# Side-chain changes in a minibinder for a bacterial MazG-like protein

## The starting design

The starting design was a helical minibinder of 91 residues, set against a bacterial MazG-like protein. All structures and binding effects described here were computed, and none was measured.

Target sequence: MAKLDFIQLKERSKQIRKSYHQLEKQHHQTEWTVEEDALAFLTDAGLVGRNIMSQQERWPKTNSKKELEHKLGECVWWLTILADRTEIDIEEATDKFLNKTEQLF

Starting binder sequence: GYTPRDARDVAEAAVALGFALDPDKAFGALRDYVRGRRTGDKEPLRRALPLVEEAIRELEEGIRENPRGSPVMRRMLRILRRFYRRLLELQ

Co-folded model of the target and the binder:
Amino acid sequence: MAKLDFIQLKERSKQIRKSYHQLEKQHHQTEWTVEEDALAFLTDAGLVGRNIMSQQERWPKTNSKKELEHKLGECVWWLTILADRTEIDIEEATDKFLNKTEQLF
Amino acid sequence: GYTPRDARDVAEAAVALGFALDPDKAFGALRDYVRGRRTGDKEPLRRALPLVEEAIRELEEGIRENPRGSPVMRRMLRILRRFYRRLLELQ
Repeated sequence: MAKLDFIQLKERSKQIRKSYHQLEKQHHQTEWTVEEDALAFLTDAGLVGRNIMSQQERWPKTNSKKELEHKLGECVWWLTILADRTEIDIEEATDKFLNKTEQLF
Repeated sequence: GYTPRDARDVAEAAVALGFALDPDKAFGALRDYVRGRRTGDKEPLRRALPLVEEAIRELEEGIRENPRGSPVMRRMLRILRRFYRRLLELQ
């Protein structure tokens, strides 16, 4: 099994989003706008924070480790989709951020 | 219609709702709010009220049961209470 890289991440993420669109079309719903995708990302980021509170024993909940793992992966997917829908190359954006930030140290 | 104030409030509320509520409920309430504001339909706004109330109750209980709870829970509660008041005004 090949290791995940940015090429696979971008390709697989777009295919998953297309599959959701086809399912939404079958149920006579409109495709989510990019703004609605961004709001979905923000709610998932909030849930990451909630599960972190549990992992740090500040606000316990059951199964928070499994849920955190799932939501971290989902957040990476959302960021990949948002980059695609705004015509930004997520690999290039990540590389630029890391290079710039490493120069501060 | 949907104002710049709505956009700012929705972005803050999204984080706070996701923090306090089941993800499907958080998504649904926010999508309903945005679409109701853009179309003028008040029924989605009405449907969002009990979900925001549920999120507020979850935070209040969490703070009460975890007195060392971080300022983060109190900040999220402040955001949701403001959003709830706005939602009531729009009924």

Binder helix 1 lay along a target helix, with V10 against target L39, A14 and V15 against target L42, and F19 among target G46, G49, R50, M53 and W59. On helix 2, binder F27 met target W32 and A40, and binder R35 formed a salt bridge with target E36. Binder L59, N66 and M73 gathered around W59, in a target loop.

Each round altered the working design, the best binder up to that point.

## Round 1: V15Q and F27N

Following V15Q and F27N, the binder was predicted to bind more weakly, and the pair was dropped. On helix 1, glutamine only grazed target L42, where valine had packed. On helix 2, asparagine kept the contacts with target W32 and A40 and hydrogen-bonded to target T43, but binder G18 lost a backbone bond to target L47. Polar amides probably suited these hydrophobic surfaces poorly, although neither change was tried alone.

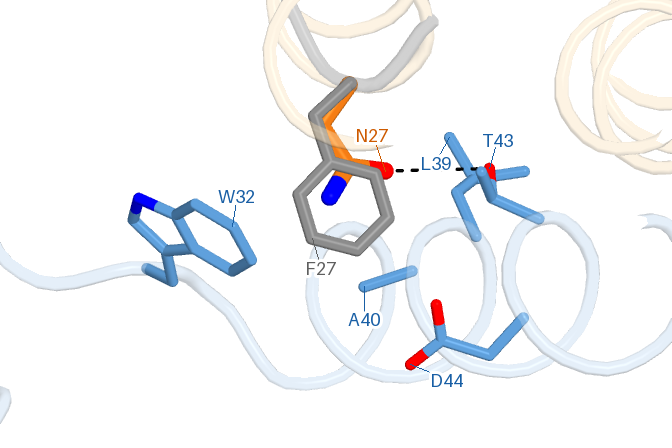
F27N near target W32, A40 and T43, with the old side chain gray, the new one orange and target residues blue. In every panel, a dashed line is a polar contact in that particular model; the description keeps to bonds found in a majority of the models.

## Round 2: E58P and M73A

Following E58P and M73A, predicted binding was reduced, and both were discarded. Binder position 58 remained marginal to target W59, while shortening M73 on helix 4 removed its contact with that ring. Binder N66 also left W59 and bonded to the backbone of target R58. Either the lost packing or a proline straining helix 3 could have been responsible.

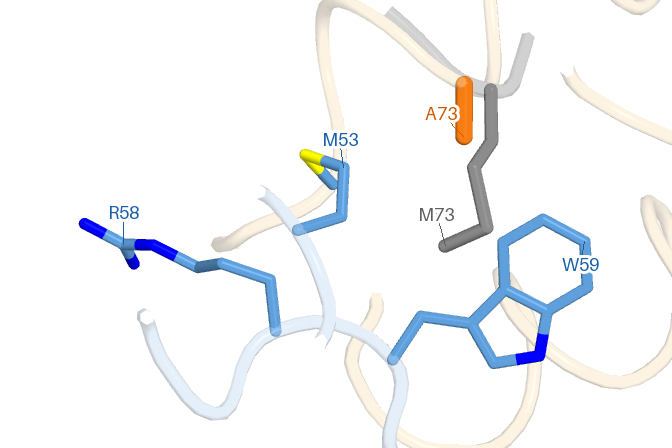
M73A beside target M53, R58 and W59.

## Round 3: A11L

With A11L in place, the binder appeared to match the working design in predicted binding, so alanine stayed. Both side chains only brushed target L39 and L42 from helix 1, and the extra bulk found no firmer contact.

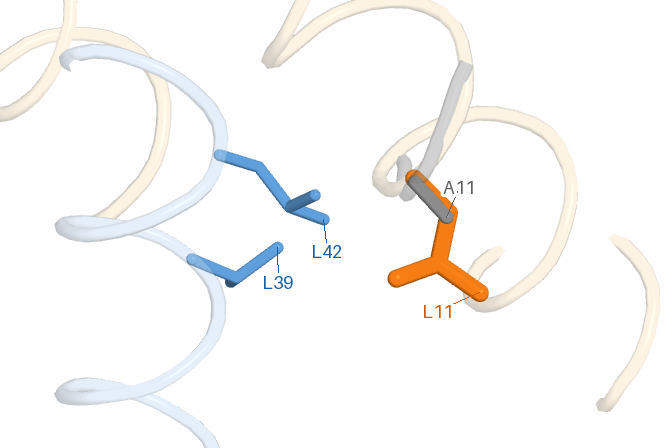
A11L near target L39 and L42.

## Round 4: G1S and Y2F

G1S and Y2F seemed to help predicted binding and entered the working design. Neither N-terminal position held a steady target contact before or after. Elsewhere, binder P23 gained packing against target T43, and binder R31 against target E36, so any benefit was presumably indirect.

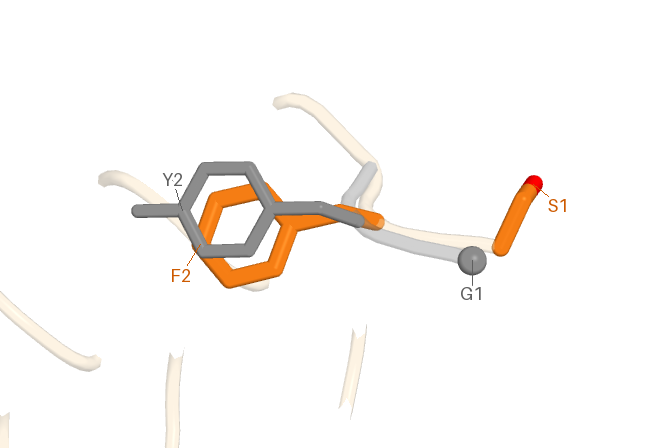
G1S and Y2F, with no target residue close enough to draw.

## Round 5: A14D and E58L

Following A14D and E58L, the binder was predicted to bind far more weakly, and neither was kept. Where alanine had rested on target L42, aspartate also reached L39 and hydrogen-bonded to T43, while binder P23 and A26 lost that threonine. Leucine 58 stayed peripheral to target W59. Burying a carboxylate between leucines may have cost more than its hydrogen bonds returned.

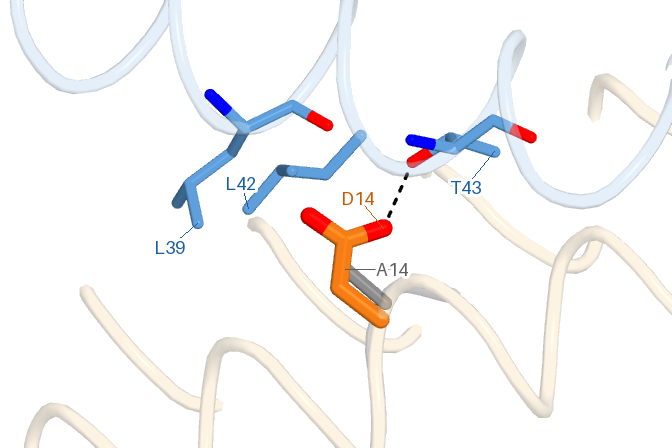
A14D among target L39, L42 and T43.

## Round 6: A14L

Following A14L, computed binding was reduced, and alanine was retained. Leucine lay against target L39 instead of L42. Binder L30 and V34 gained contacts, but binder P23 and A26 left target T43, and the backbone bond from binder G18 to target L47 disappeared. The rearrangement suggested too little room for a large side chain, even a nonpolar one.

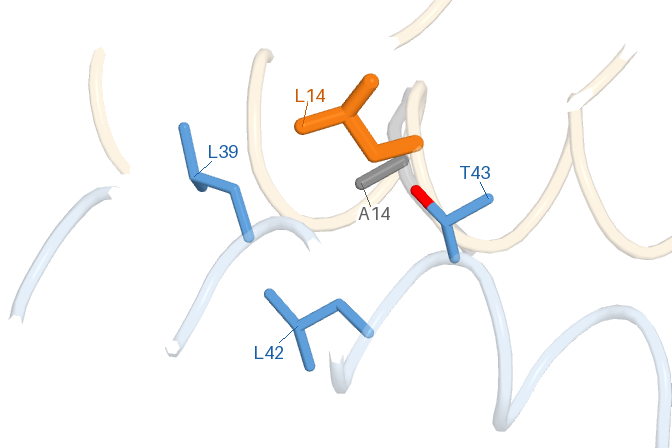
A14L among target L39, L42 and T43.

## Round 7: F19Y

With F19Y in place, the binder was predicted to underperform the working design, which kept phenylalanine. Tyrosine still covered target G46, G49, R50 and M53 but lost W59, and binder V15 and P23 lost packing too. The hollow left by the two target glycines apparently accommodated a plain ring better than one bearing a hydroxyl.

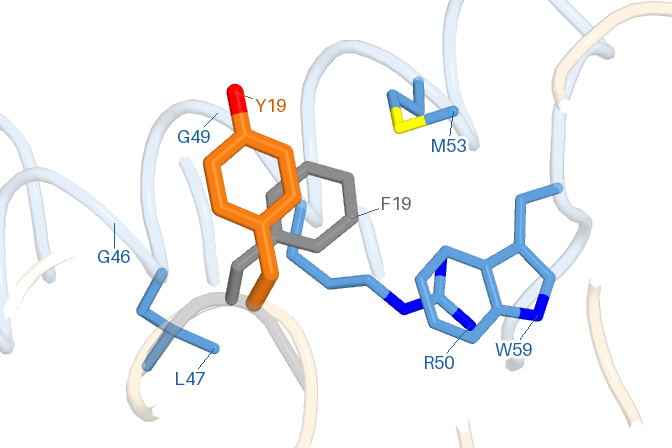
F19Y at target G46, G49, R50, M53 and W59.

## Round 8: N66Y

N66Y seemed not to matter for predicted binding and was set aside. Tyrosine in this binder loop kept the contact with target W59 and added P60, a natural partner for an aromatic ring. Binder P23 lost target T43, however, and no net gain emerged.

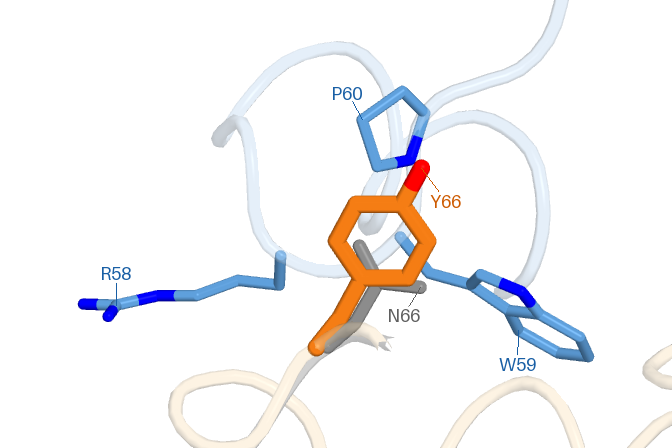
N66Y beside target R58, W59 and P60.

## Round 9: E58L

Following E58L alone, the binder was expected to bind about as strongly as before, and glutamate stayed. Either residue only skimmed target W59. This pointed to A14D as the source of the loss in round 5. Binder P23 and A26 again left target T43, so those lost contacts alone could not explain that result.

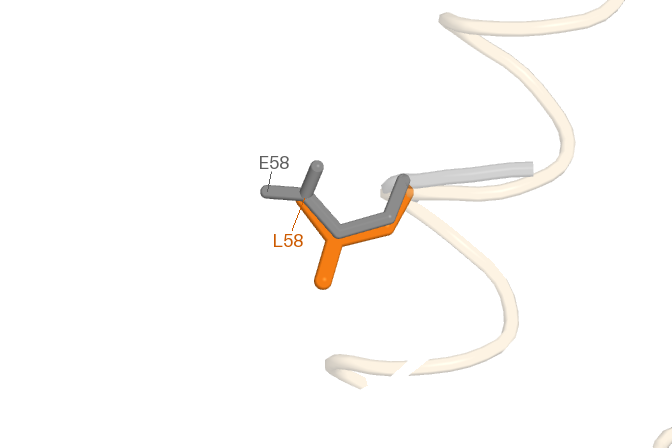
E58L, with no target residue close enough to draw.

## Round 10: I56R

Following I56R, predicted binding was enhanced, and the change was carried forward. This helix 3 position had no steady target contact with either side chain, so the contacts did not explain the gain.

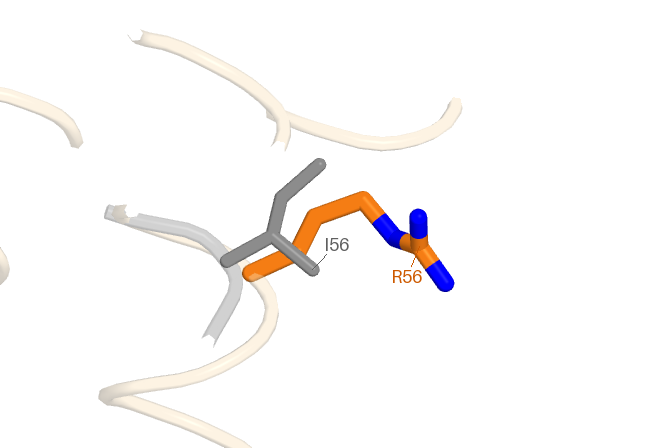
I56R, with no target residue close enough to draw.

## Round 11: F19I and R38L

With F19I and R38L in place, predicted binding fell far below that of the working design, and both were rejected. Isoleucine kept target G46, R50 and W59 but lost G49 and M53, consistent with poorer filling of the hollow. Leucine 38 could not maintain the arginine's salt bridge to target E35. Either loss could have contributed.

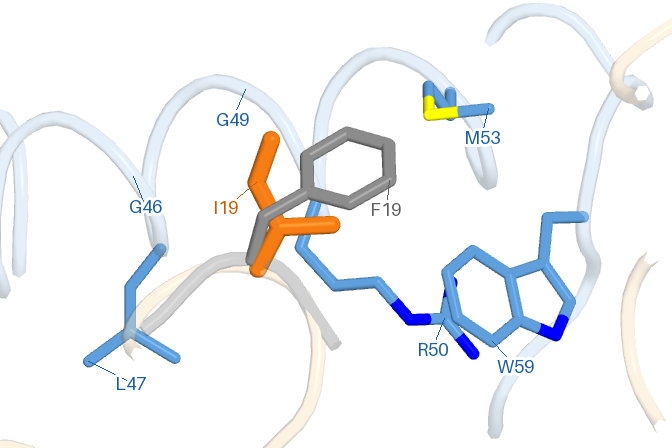
F19I at target G46, G49, R50, M53 and W59.

## Round 12: E58Q and R68F

E58Q and R68F seemed to hurt predicted binding severely and were not adopted. Glutamine 58 remained marginal to target W59. On helix 4, phenylalanine removed a positive charge near target R58 and bonded to that residue through the backbone. Binder M73 gained target M53 as binder V72 lost it, and binder L30 left target L39. These shifts did not readily explain so large a decline.

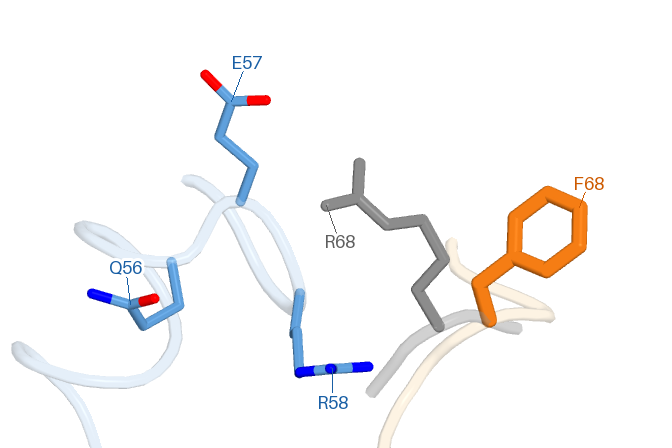
R68F near target Q56, E57 and R58.

## Round 13: G28F and N66Y

Following G28F and N66Y, the binder was predicted to bind more strongly and became the working design. On helix 2, phenylalanine packed against target W32, where glycine had made no steady contact. Tyrosine again spanned target W59 and P60, and binder P23 gained a backbone hydrogen bond to target T43. Since N66Y had been neutral earlier, the aromatic pairing with W32 was the likelier cause, though G28F was never tried alone.

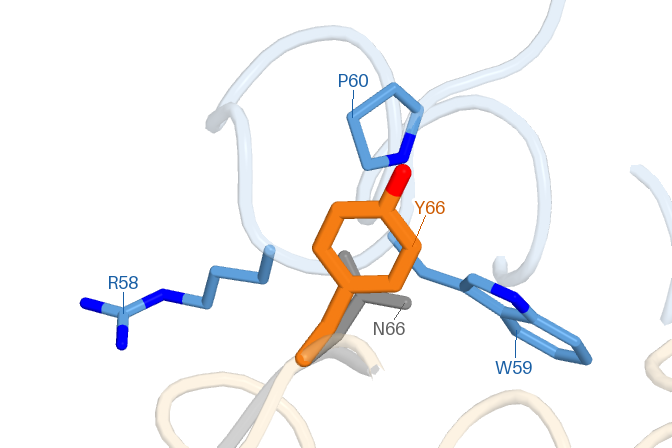
N66Y beside target R58, W59 and P60.

## Round 14: F19L and R35Y

Following F19L and R35Y, computed binding was greatly reduced, and the pair was abandoned. Leucine, like isoleucine, failed to reach target G49 and M53. Tyrosine 35 made no steady contact, forfeiting the salt bridge to target E36, although binder R38 picked up that glutamate. Binder P23 also lost target T43. As in round 11, ring and charge were removed together, so their effects could not be separated.

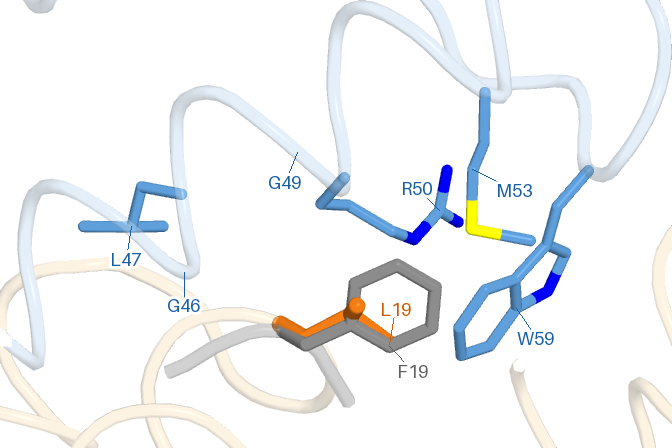
F19L at target G46, G49, R50, M53 and W59.

## Round 15: Y66W and G69Q

With Y66W and G69Q in place, the binder appeared level with the working design in predicted binding, and neither was kept. Tryptophan covered target W59 and P60 as tyrosine had, while position 69 stayed at the fringe of target R58. New contacts, including a salt bridge from binder R68 to target E57, brought no evident advantage.

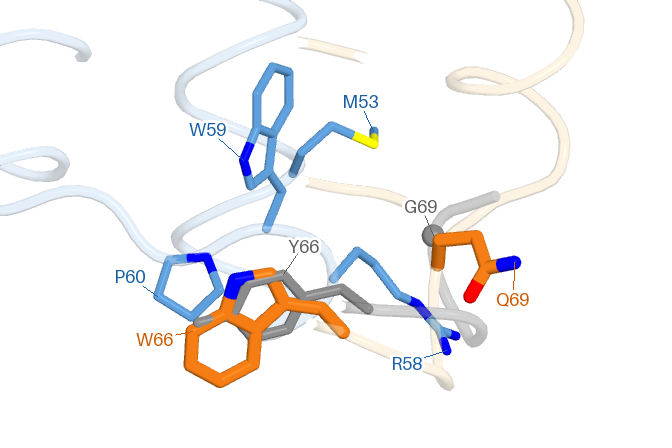
Y66W and G69Q near target M53, R58, W59 and P60.

## Round 16: E58D and R68L

E58D and R68L seemed to make little difference to predicted binding and were left out. Aspartate only skimmed target W59, as glutamate had. Leucine gave up both the backbone bond to target R58 and the like-charge pairing with it, effects that may have cancelled. Losing binder R68 was therefore unlikely, in itself, to explain round 12.

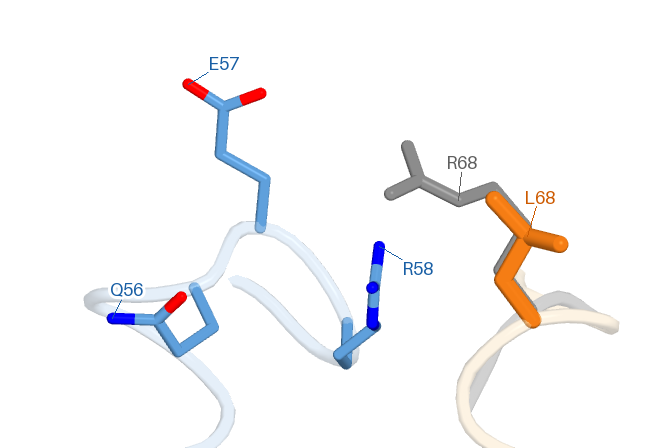
R68L near target Q56, E57 and R58.

## Round 17: A14L

Following A14L in the updated working design, the binder was predicted to bind far more weakly, and alanine again stayed. Alanine had sat against target L42, but with leucine the complex could not be placed reliably, so no new contacts could be read. The result agreed with the crowding inferred in round 6.

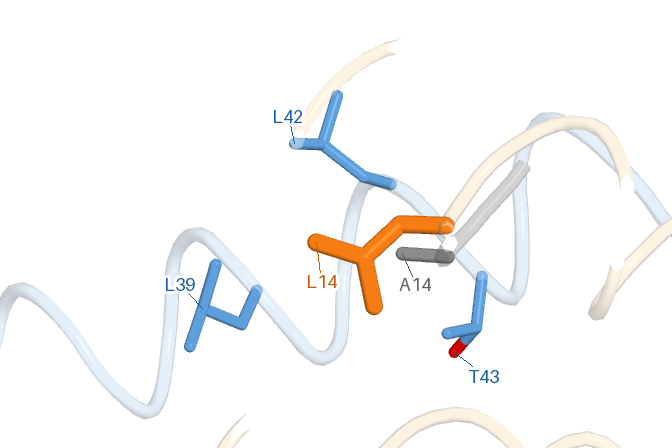
A14L with target L39, L42 and T43.

## Round 18: V10I and V15N

Following V10I and V15N, predicted binding was reduced, and both were discarded. Isoleucine only grazed target L39, as valine by then did. Asparagine replaced firm packing on target L42 with glancing contacts at L42, A45 and G46. Its polarity was a plausible cause, echoing V15Q, but neither change at position 15 was isolated.

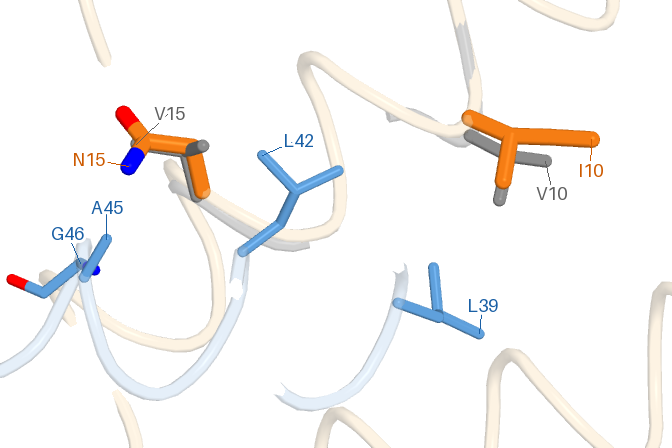
V15N and V10I near target L39, L42, A45 and G46.

## The final design

The best design was that of round 13, carrying G1S, Y2F, G28F, I56R and N66Y. It was predicted to bind far better than the starting design, with a confidently modelled interface.

Final binder sequence: SFTPRDARDVAEAAVALGFALDPDKAFFALRDYVRGRRTGDKEPLRRALPLVEEARRELEEGIREYPRGSPVMRRMLRILRRFYRRLLELQ

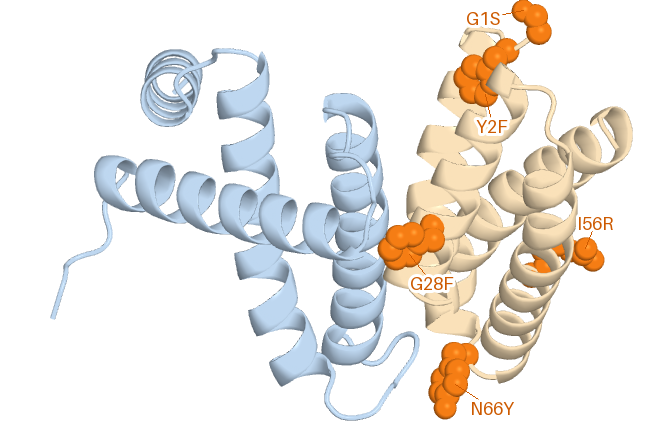
The final complex, with the target pale blue, the binder pale orange and side chains that differ from the start as orange spheres.

## What the target wants from a binder

On binder helix 1, the predictions favored a small alanine at 14 and a nonpolar valine at 15 against target L42, with phenylalanine at 19 in the hollow over target G46 and G49. On helix 2, the favored design placed P23 and A26 against target T43, aromatic rings at 27 and 28 against target W32, and arginines at 35 and 38 opposite target E36 and E35. Binder L59, Y66 and M73 enclosed target W59, although position 66 tolerated several side chains.

The predictions argued most clearly against bulk or charge at binder position 14 and tyrosine at 19. Paired changes also cautioned against aliphatic residues at 19, amides at 15 or 27, removal of the helix 2 salt bridges, proline at 58, phenylalanine at 68 and shortening of M73. Additional contacts did not reliably improve predicted binding, and close fit on the target's nonpolar surfaces appeared to matter more.